Substitutions in a minibinder against a dipteran 5-hydroxyisourate hydrolase

The target is 5-hydroxyisourate hydrolase from Diptera.

Target sequence: MDVHQRYIIRVTTEPVSAPSSPSSSDMPSHKSLTISTHILDTSRGRAATNVPVTLFKLENDIWKQISQNVTNQDGRAPGLVPNGDLTVGLYKLHFDTAEYFKQTTTRFLYPFVEIVFNCDELGHYHIPLLLNPFGYSTYRGT

Starting binder sequence: HEEVLYVPPTEEGLRRVLAVARKMGLDLEEVEDFLRMVFANAGDPKAPRRPIMPLKGNYATIIVERIQ

Backbone model:
């Protein structure tokens, strides 16, 4: 990465004539375990849409499927946690990246990507996938 | 309201933008994901020169322009 390259970043908010509908992030004190992902195509500079995503939890040495969805226009899979009843433990996200790249007849190296991560306490775990045809990365999001 | 920053495509640059986004009450998860995608392309001359991301739920937009 060229660390001498510079970016201008303009962060603009629109004035609102009435309070925007409050997205109440004031949850009750009940803690839950939530998992989200976000798939971004770094080769195109935009969200990766229509990517099949499957969430698994490791139980008794078996990956049990919890949910399956496809990414929307924002590159997110809403409903990945179907109910707030997830427990601590090892989880896996499976991304059907071949299905994604085939939609545009793009050559690719990874037919799927799996990310295993440990949710050792209740809270929110955001696990994005930065994807290009011949590489990927992930991180725990804020 | 608008904030303008000049940053390198590094973890320090990201941290500076996130600090501003936090003060503006923006969704840091979305801002981080977008910026990491943009910074991943820092060395690619074919990458979009001016990627733009509207931020859901906050009526905000992030516009990035590569200076070099």
């Amino acid at each position: 990465m060229d660390v001498h390259q510079r970016y201008i970043i303009r962060v603009t908010t629109e004035p609102v004539s009435a309070p925007s509908s409050p997205s109440s992030s004031d949850m009750p004190s009940h803690k839950s375990l939530t998992i989200s992902t976000h798939i971004l195509d770094t080769s195109r500079g935009r969200a990766a849409t229509n990517v099949p995503v499957t969430l698994f939890k490791l139980e008794n040495d078996i990956w049990k499927q919890i949910s399956q969805n496809v990414t929307n226009q924002d590159g997110r899979a809403p409903g990945l946690v179907p109910n707030g009843d997830l427990t601590v433990g090892l989880y896996k996200l499976h991304f059907d990246t071949a299905e994604y790249f085939k939609q545009t007849t793009t050559r690719f190296l990874y037919p799927f990507v799996e990310i295993v991560f440990n949710c050792d306490e209740l809270g929110h775990y955001h696990i994005p996938l930065l994807l290009n045809p011949f590489g990927y990365s992930t991180y725990r999001g804020t | 309201h608008e904030e303008v920053l000049y940053v390198p495509p590094t973890e320090e640059g990201l941290r500076r933008v996130l600090a501003v986004a936090r003060k503006m009450g923006l969704d840091l998860e979305e801002v981080e994901d977008f910026l990491r995608m943009v910074f991943a392309n820092a060395g690619d001359p074919k990458a979009p020169r001016r990627p733009i991301m509207p931020l859901k739920g906050n009526y905000a937009t992030i516009i990035v322009e590569r200076i070099q």

All structures and binding effects described here are computed, and none has been measured.

The first candidate makes three substitutions in the starting binder, which serves as the parent: E32G, R36Q and M53L. Glu32 and Arg36, on the binder's second helix, both lie against target Tyr139, and Glu32 also hydrogen-bonds to target Thr142. Met53, in a loop, has no lasting target contact. Predicted affinity falls sharply, and the complex cannot be modelled reliably. Glycine cannot replace glutamate's hydrogen bonds and tends to destabilize helices, a plausible cause, although the three effects cannot be separated.

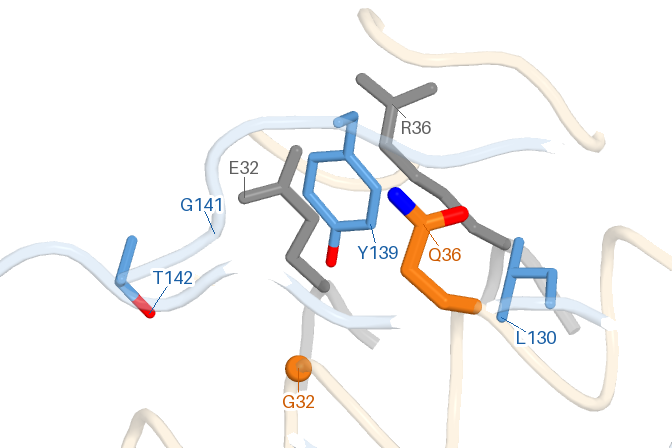
R36Q and E32G near target Leu130, Tyr139, Gly141 and Thr142, with old side chains in gray, new ones in orange and target residues in blue. These views use one predicted model apiece and draw its polar contacts as dashes; only those that persist from model to model count as bonds in the text.

Next come V7L, E29A and A60G. Val7, in the binder's first strand, pairs its backbone with target Tyr7 and touches target Ile9. Binder Glu29, on the second helix, forms a salt bridge with target Arg76, hydrogen-bonds to His124 and rests against His126. Binder Ala60 touches target Thr13 from a loop. This candidate is a far poorer predicted binder, with no dependable docked position. Losing the Glu29 carboxylate may matter most, but the other substitutions could contribute.

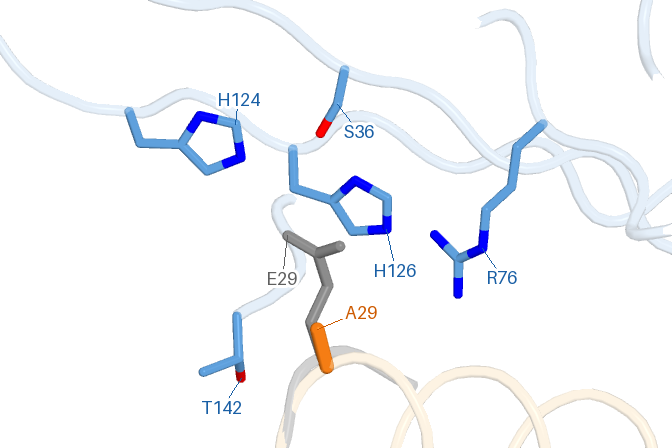
E29A with target Ser36, Arg76, His124, His126 and Thr142.

H1Q alters the binder's first residue, whose backbone hydrogen-bonds to target Thr13. Predicted affinity is essentially unchanged, and the parent stays. Gln1 keeps the backbone-to-backbone bond, which may explain the tolerance, since that bond needs no particular side chain. Salt bridges appear from binder Glu2 to target Arg10 and from binder Lys56 to target Asp74, without evident benefit.

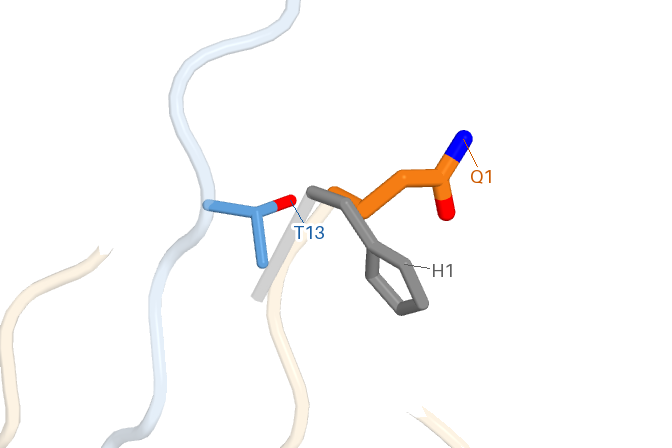
H1Q beside target Thr13.

H1Q is then combined with M24K and Y59E. Met24, on the binder's first helix, touches target Val11 and Thr13, while the binder's loop residue Tyr59 pairs its backbone with target Glu14. The candidate is superior by the score and becomes the parent, carrying all three substitutions forward. Lys24 keeps methionine's contacts, as its long hydrocarbon stem allows, and Gln1 and Glu59 keep the backbone pairing. Target Val11 gains binder Val20 as a neighbor and loses binder Ile62. H1Q alone was neutral, so the gain probably involves position 24 or 59, though the contacts do not explain it.

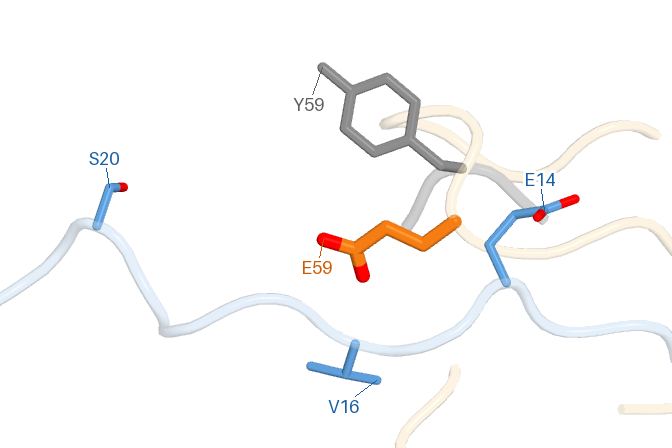
Y59E with target Glu14, Val16 and Ser20.

P54V replaces a binder loop proline that has no consistent contact with the target. It is predicted to impair binding severely, leaving the binder's placement uncertain. No lost side-chain contact accounts for this; proline's rigid ring may help the loop hold its shape.

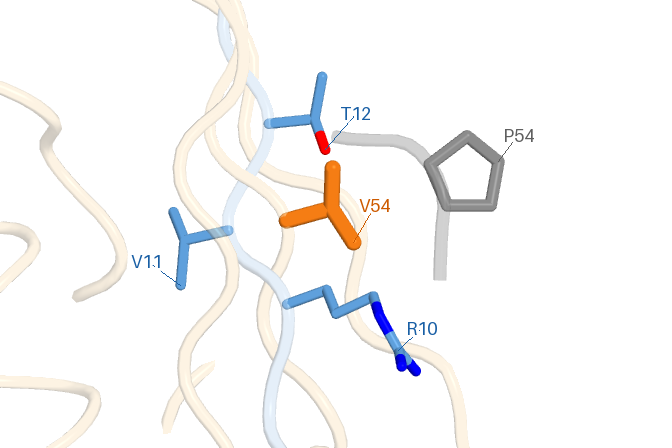
P54V, overlaid on the parent's pose, with target Arg10, Val11 and Thr12.

The following candidate carries D33K, A40V and E65W. On the binder's second helix, Asp33 hydrogen-bonds to target His38, His126 and Tyr139 and touches Leu40 and Pro128, while Ala40 meets target Thr42. Glu65, in the binder's second strand, pairs its backbone with target Ile8. The combination is far inferior by the score and yields no credible complex. A long, positive lysine seems ill suited to the polar network around the short aspartate, but added bulk at the other two positions may also count.

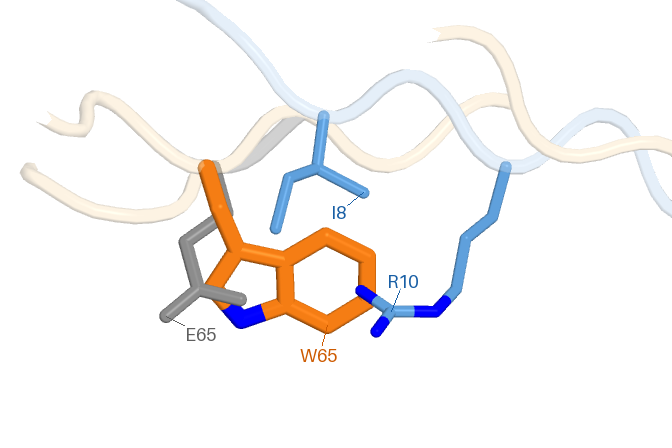
E65W, overlaid on the parent's pose, with target Ile8 and Arg10.

In L5Q, the residue replaced belongs to the binder's first strand and pairs its backbone with target Ile9. The score is about level, so the parent is retained. Gln5 preserves the pairing, and binder Tyr6 shifts from target Ile8 to Arg6. As at position 1, the backbone appears to do the work.

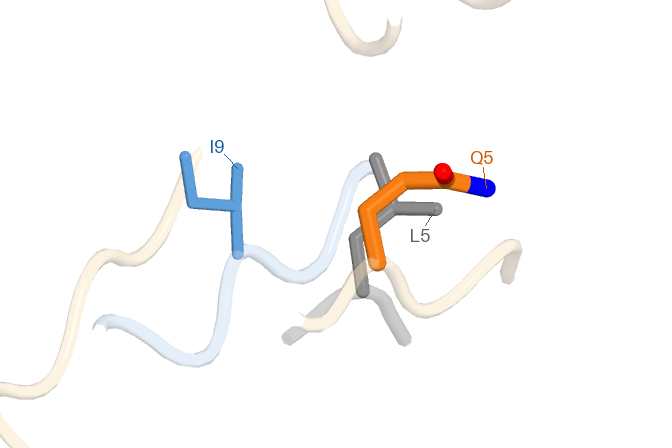
L5Q beside target Ile9.

E29R reverses the charge of the binder glutamate that engages target Arg76, His124 and His126. Predicted affinity falls steeply, and no trustworthy binding arrangement emerges. Arginine would place a positive charge against target Arg76. Together with the earlier candidate containing E29A, this single substitution suggests that the site favors an acid.

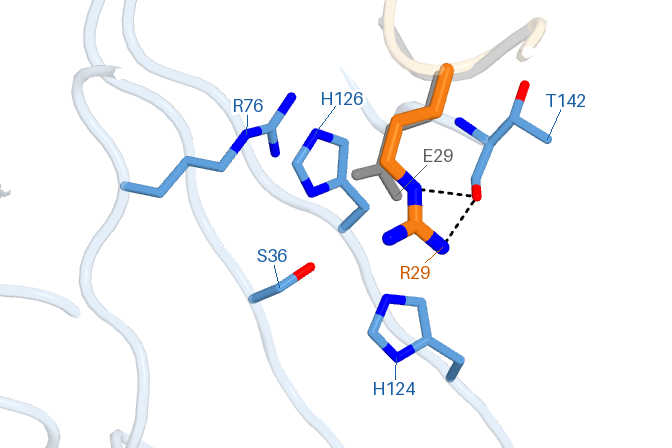
E29R with target Ser36, Arg76, His124, His126 and Thr142.

K24M, E30I and A60T are tested together. Binder Lys24 touches target Val11 and Thr13, Glu30 on the binder's second helix forms a salt bridge with target Arg76, and binder Ala60 touches target Thr13. The result is a much poorer predicted binder. Of the contacts at position 24, the restored methionine keeps only target Val11, and Thr60 merely grazes the target. Ile30 lies against target His38 and Arg76 but cannot pair with a charge. Binder Asp27 now bridges to target Arg76, while binder Leu28 and Asp33 lose touch with target Thr142 and Leu40, respectively. The helix may be seated less well, though no substitution can be singled out.

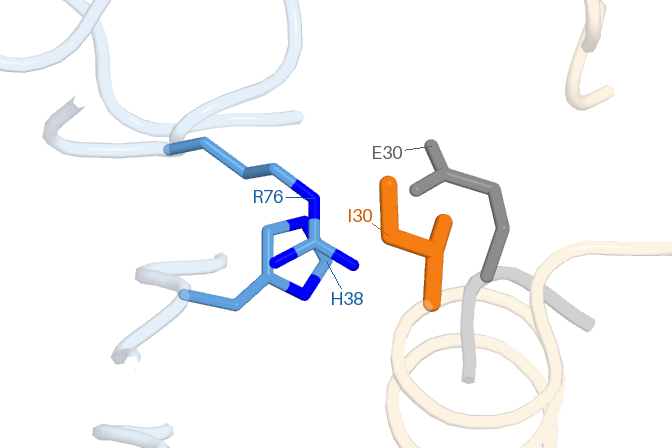
E30I with target His38 and Arg76.

Another candidate combines Q1E, E32D and R66I. Binder Gln1 pairs with the backbone of target Thr13, binder Glu32 engages target Tyr139 and Thr142, and Arg66 in the binder's second strand lies against target Gln5 and Tyr7. The set is predicted to impair binding greatly, and the modelled docking is unreliable. Aspartate keeps the charge but may be too short to reach target Thr142; the branched isoleucine may also be a poor stand-in for arginine's long chain.

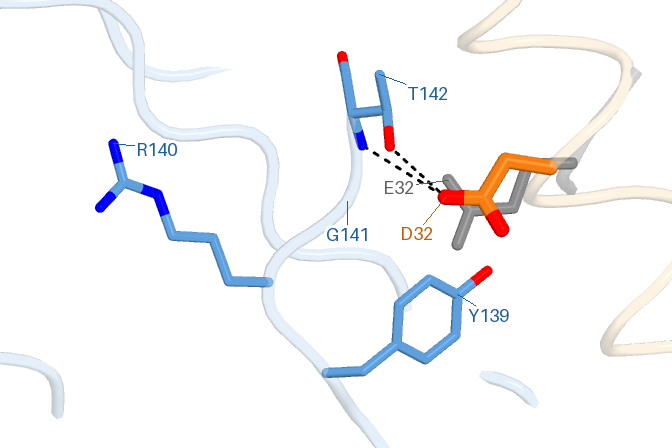
E32D with target Tyr139, Arg140, Gly141 and Thr142.

P9E, K24D and G43P come next. In the binder, the loop residue Pro9 rests on target Tyr7, Lys24 touches target Val11 and Thr13, and Gly43, in another loop, makes no persistent contact. Predicted affinity falls a long way, with no convincing bound structure. Each substitution offers a possible reason: glutamate removes a ring from beside a tyrosine, aspartate lacks the nonpolar stem shared by lysine and methionine, and proline restricts a flexible backbone.

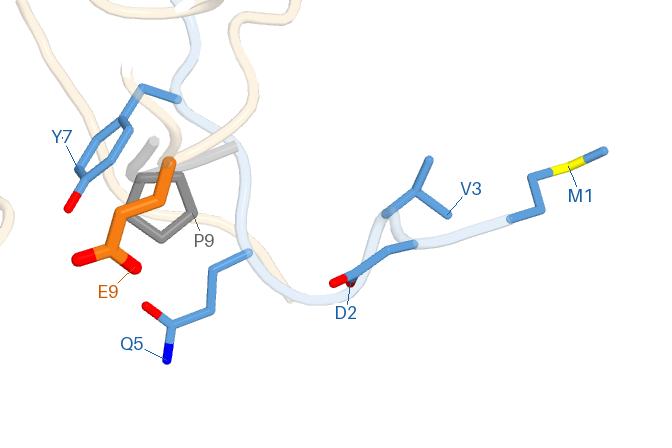
P9E with target Met1, Asp2, Val3, Gln5 and Tyr7.

M37V changes a residue on the binder's second helix that spans target Leu40, Thr42, Gly45 and Arg46. This candidate is markedly inferior by the score. Val37 reaches only target Leu40 and Gly45, and binder Asn41 no longer nestles against target Thr42. The short, branched valine probably underfills a surface that flexible methionine covers, and it is also less favorable in a helix.

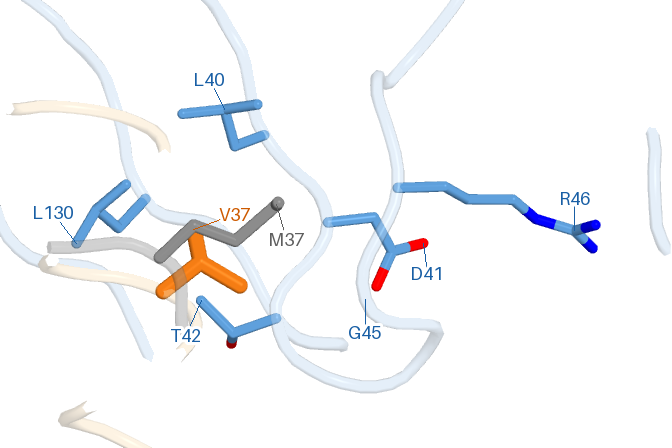
M37V with target Leu40, Asp41, Thr42, Gly45, Arg46 and Leu130.

L55G removes the side chain of a binder loop leucine that has no regular contact with the target. Predicted affinity rises substantially, and this candidate becomes the parent. Gly55 makes no regular contact either, and the interface even loses the backbone bond from binder Glu59 to target Glu14, along with the packing of binder Ala60 on target Thr13 and binder Asn41 on target Thr42. The contacts do not explain the gain. Glycine may let the loop adopt a less strained shape.

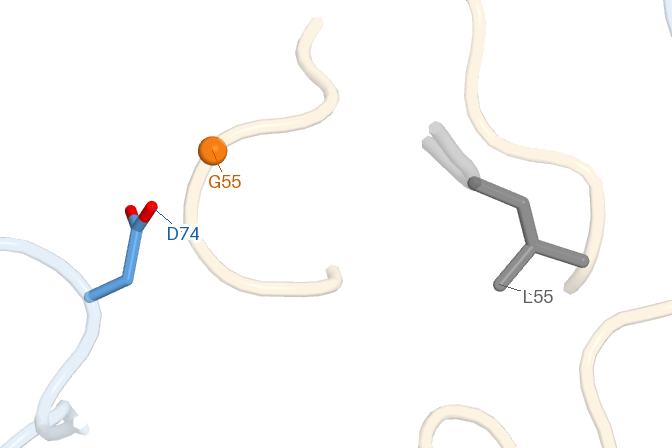
L55G near target Asp74, with the earlier binder overlaid on the new pose.

N41Q lengthens a residue on the binder's second helix that hydrogen-bonds to the backbone of target Thr42. The candidate is a poorer predicted binder than the new parent. Gln41 keeps the bond and adds packing against that threonine, so extra contact is no guarantee of a gain. The longer amide may fit the space less comfortably.

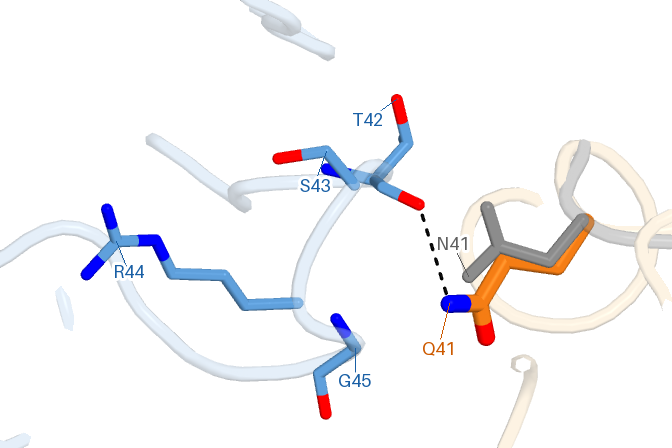
N41Q with target Thr42, Ser43, Arg44 and Gly45.

V4L enlarges a residue in the binder's first strand that only brushes target Ile8, Ile9 and Arg10. It is predicted to impair binding, even though Leu4 settles against target Arg10. Valine's stronger preference for strands may matter more than the added contact.

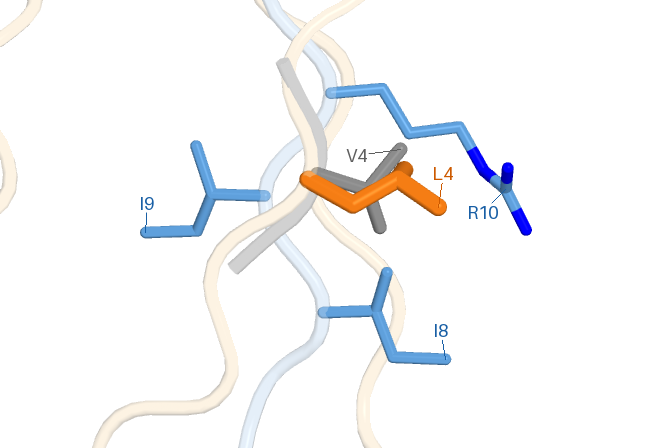
V4L with target Ile8, Ile9 and Arg10.

N41Q returns alongside D44N and M53Q. Binder Asn41 bonds to the backbone of target Thr42, while the binder's loop residues Asp44 and Met53 have no stable target contacts. Predicted affinity falls heavily. Gln41 now loses the hydrogen bond and only skims target Thr42, Arg44 and Gly45, and neither loop residue gains a contact. The drop exceeds that of N41Q alone, suggesting that one or both loop substitutions disturb the binder's shape.

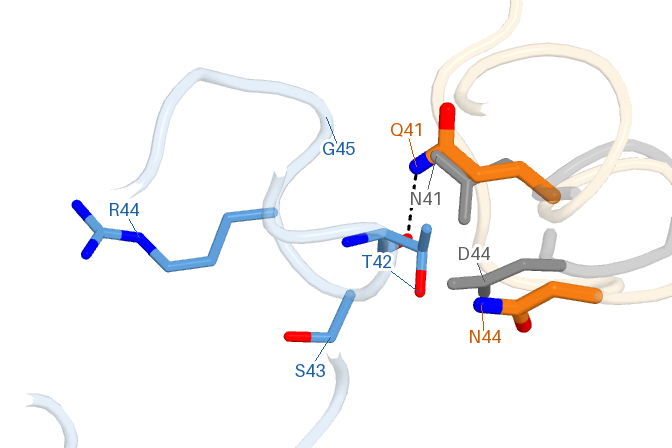
N41Q and D44N with target Thr42, Ser43, Arg44 and Gly45.

The best design overall is the L55G candidate, which also carries H1Q, M24K and Y59E. It is a far better predicted binder than the starting design, and its interface is modelled with confidence.

Final binder sequence: QEEVLYVPPTEEGLRRVLAVARKKGLDLEEVEDFLRMVFANAGDPKAPRRPIMPGKGNEATIIVERIQ

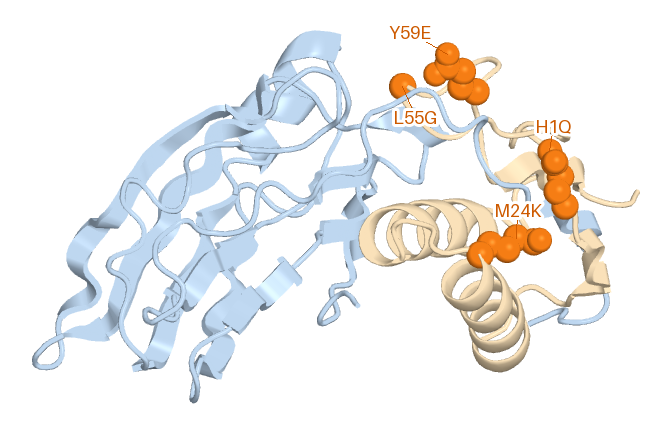
The final complex, with the target in pale blue, the binder in pale orange and side chains that differ from the start as orange spheres.

For this target, the predictions favor a binder that grips two regions. In the first, binder residues 3, 5 and 7 on one side and 61, 63, 65 and 67 on the other pair their backbones with the target stretch from Arg6 to Thr12. Glutamine is tolerated at binder positions 1 and 5, while valine is preferred to leucine at 4. Nonpolar side chains at binder positions 7, 9, 17, 20, 38, 39 and 64 cover target Tyr7, Ile9 and Val11.

In the second region, the binder's second helix presents acids: Glu29 and Glu30 toward target Arg76, Glu32 toward Tyr139 and Thr142, and Asp33 toward His38, His126 and Tyr139. Only Glu29 was changed alone, so the case for the others is less direct. The same helix does best with a long, flexible methionine at 37 and the short amide of asparagine at 41. Away from the interface, the predictions favor proline at binder position 54 and glycine at 55. They disfavor removing or reversing the helix's negative charges, shortening Met37, and assuming that a residue without target contacts is free to change.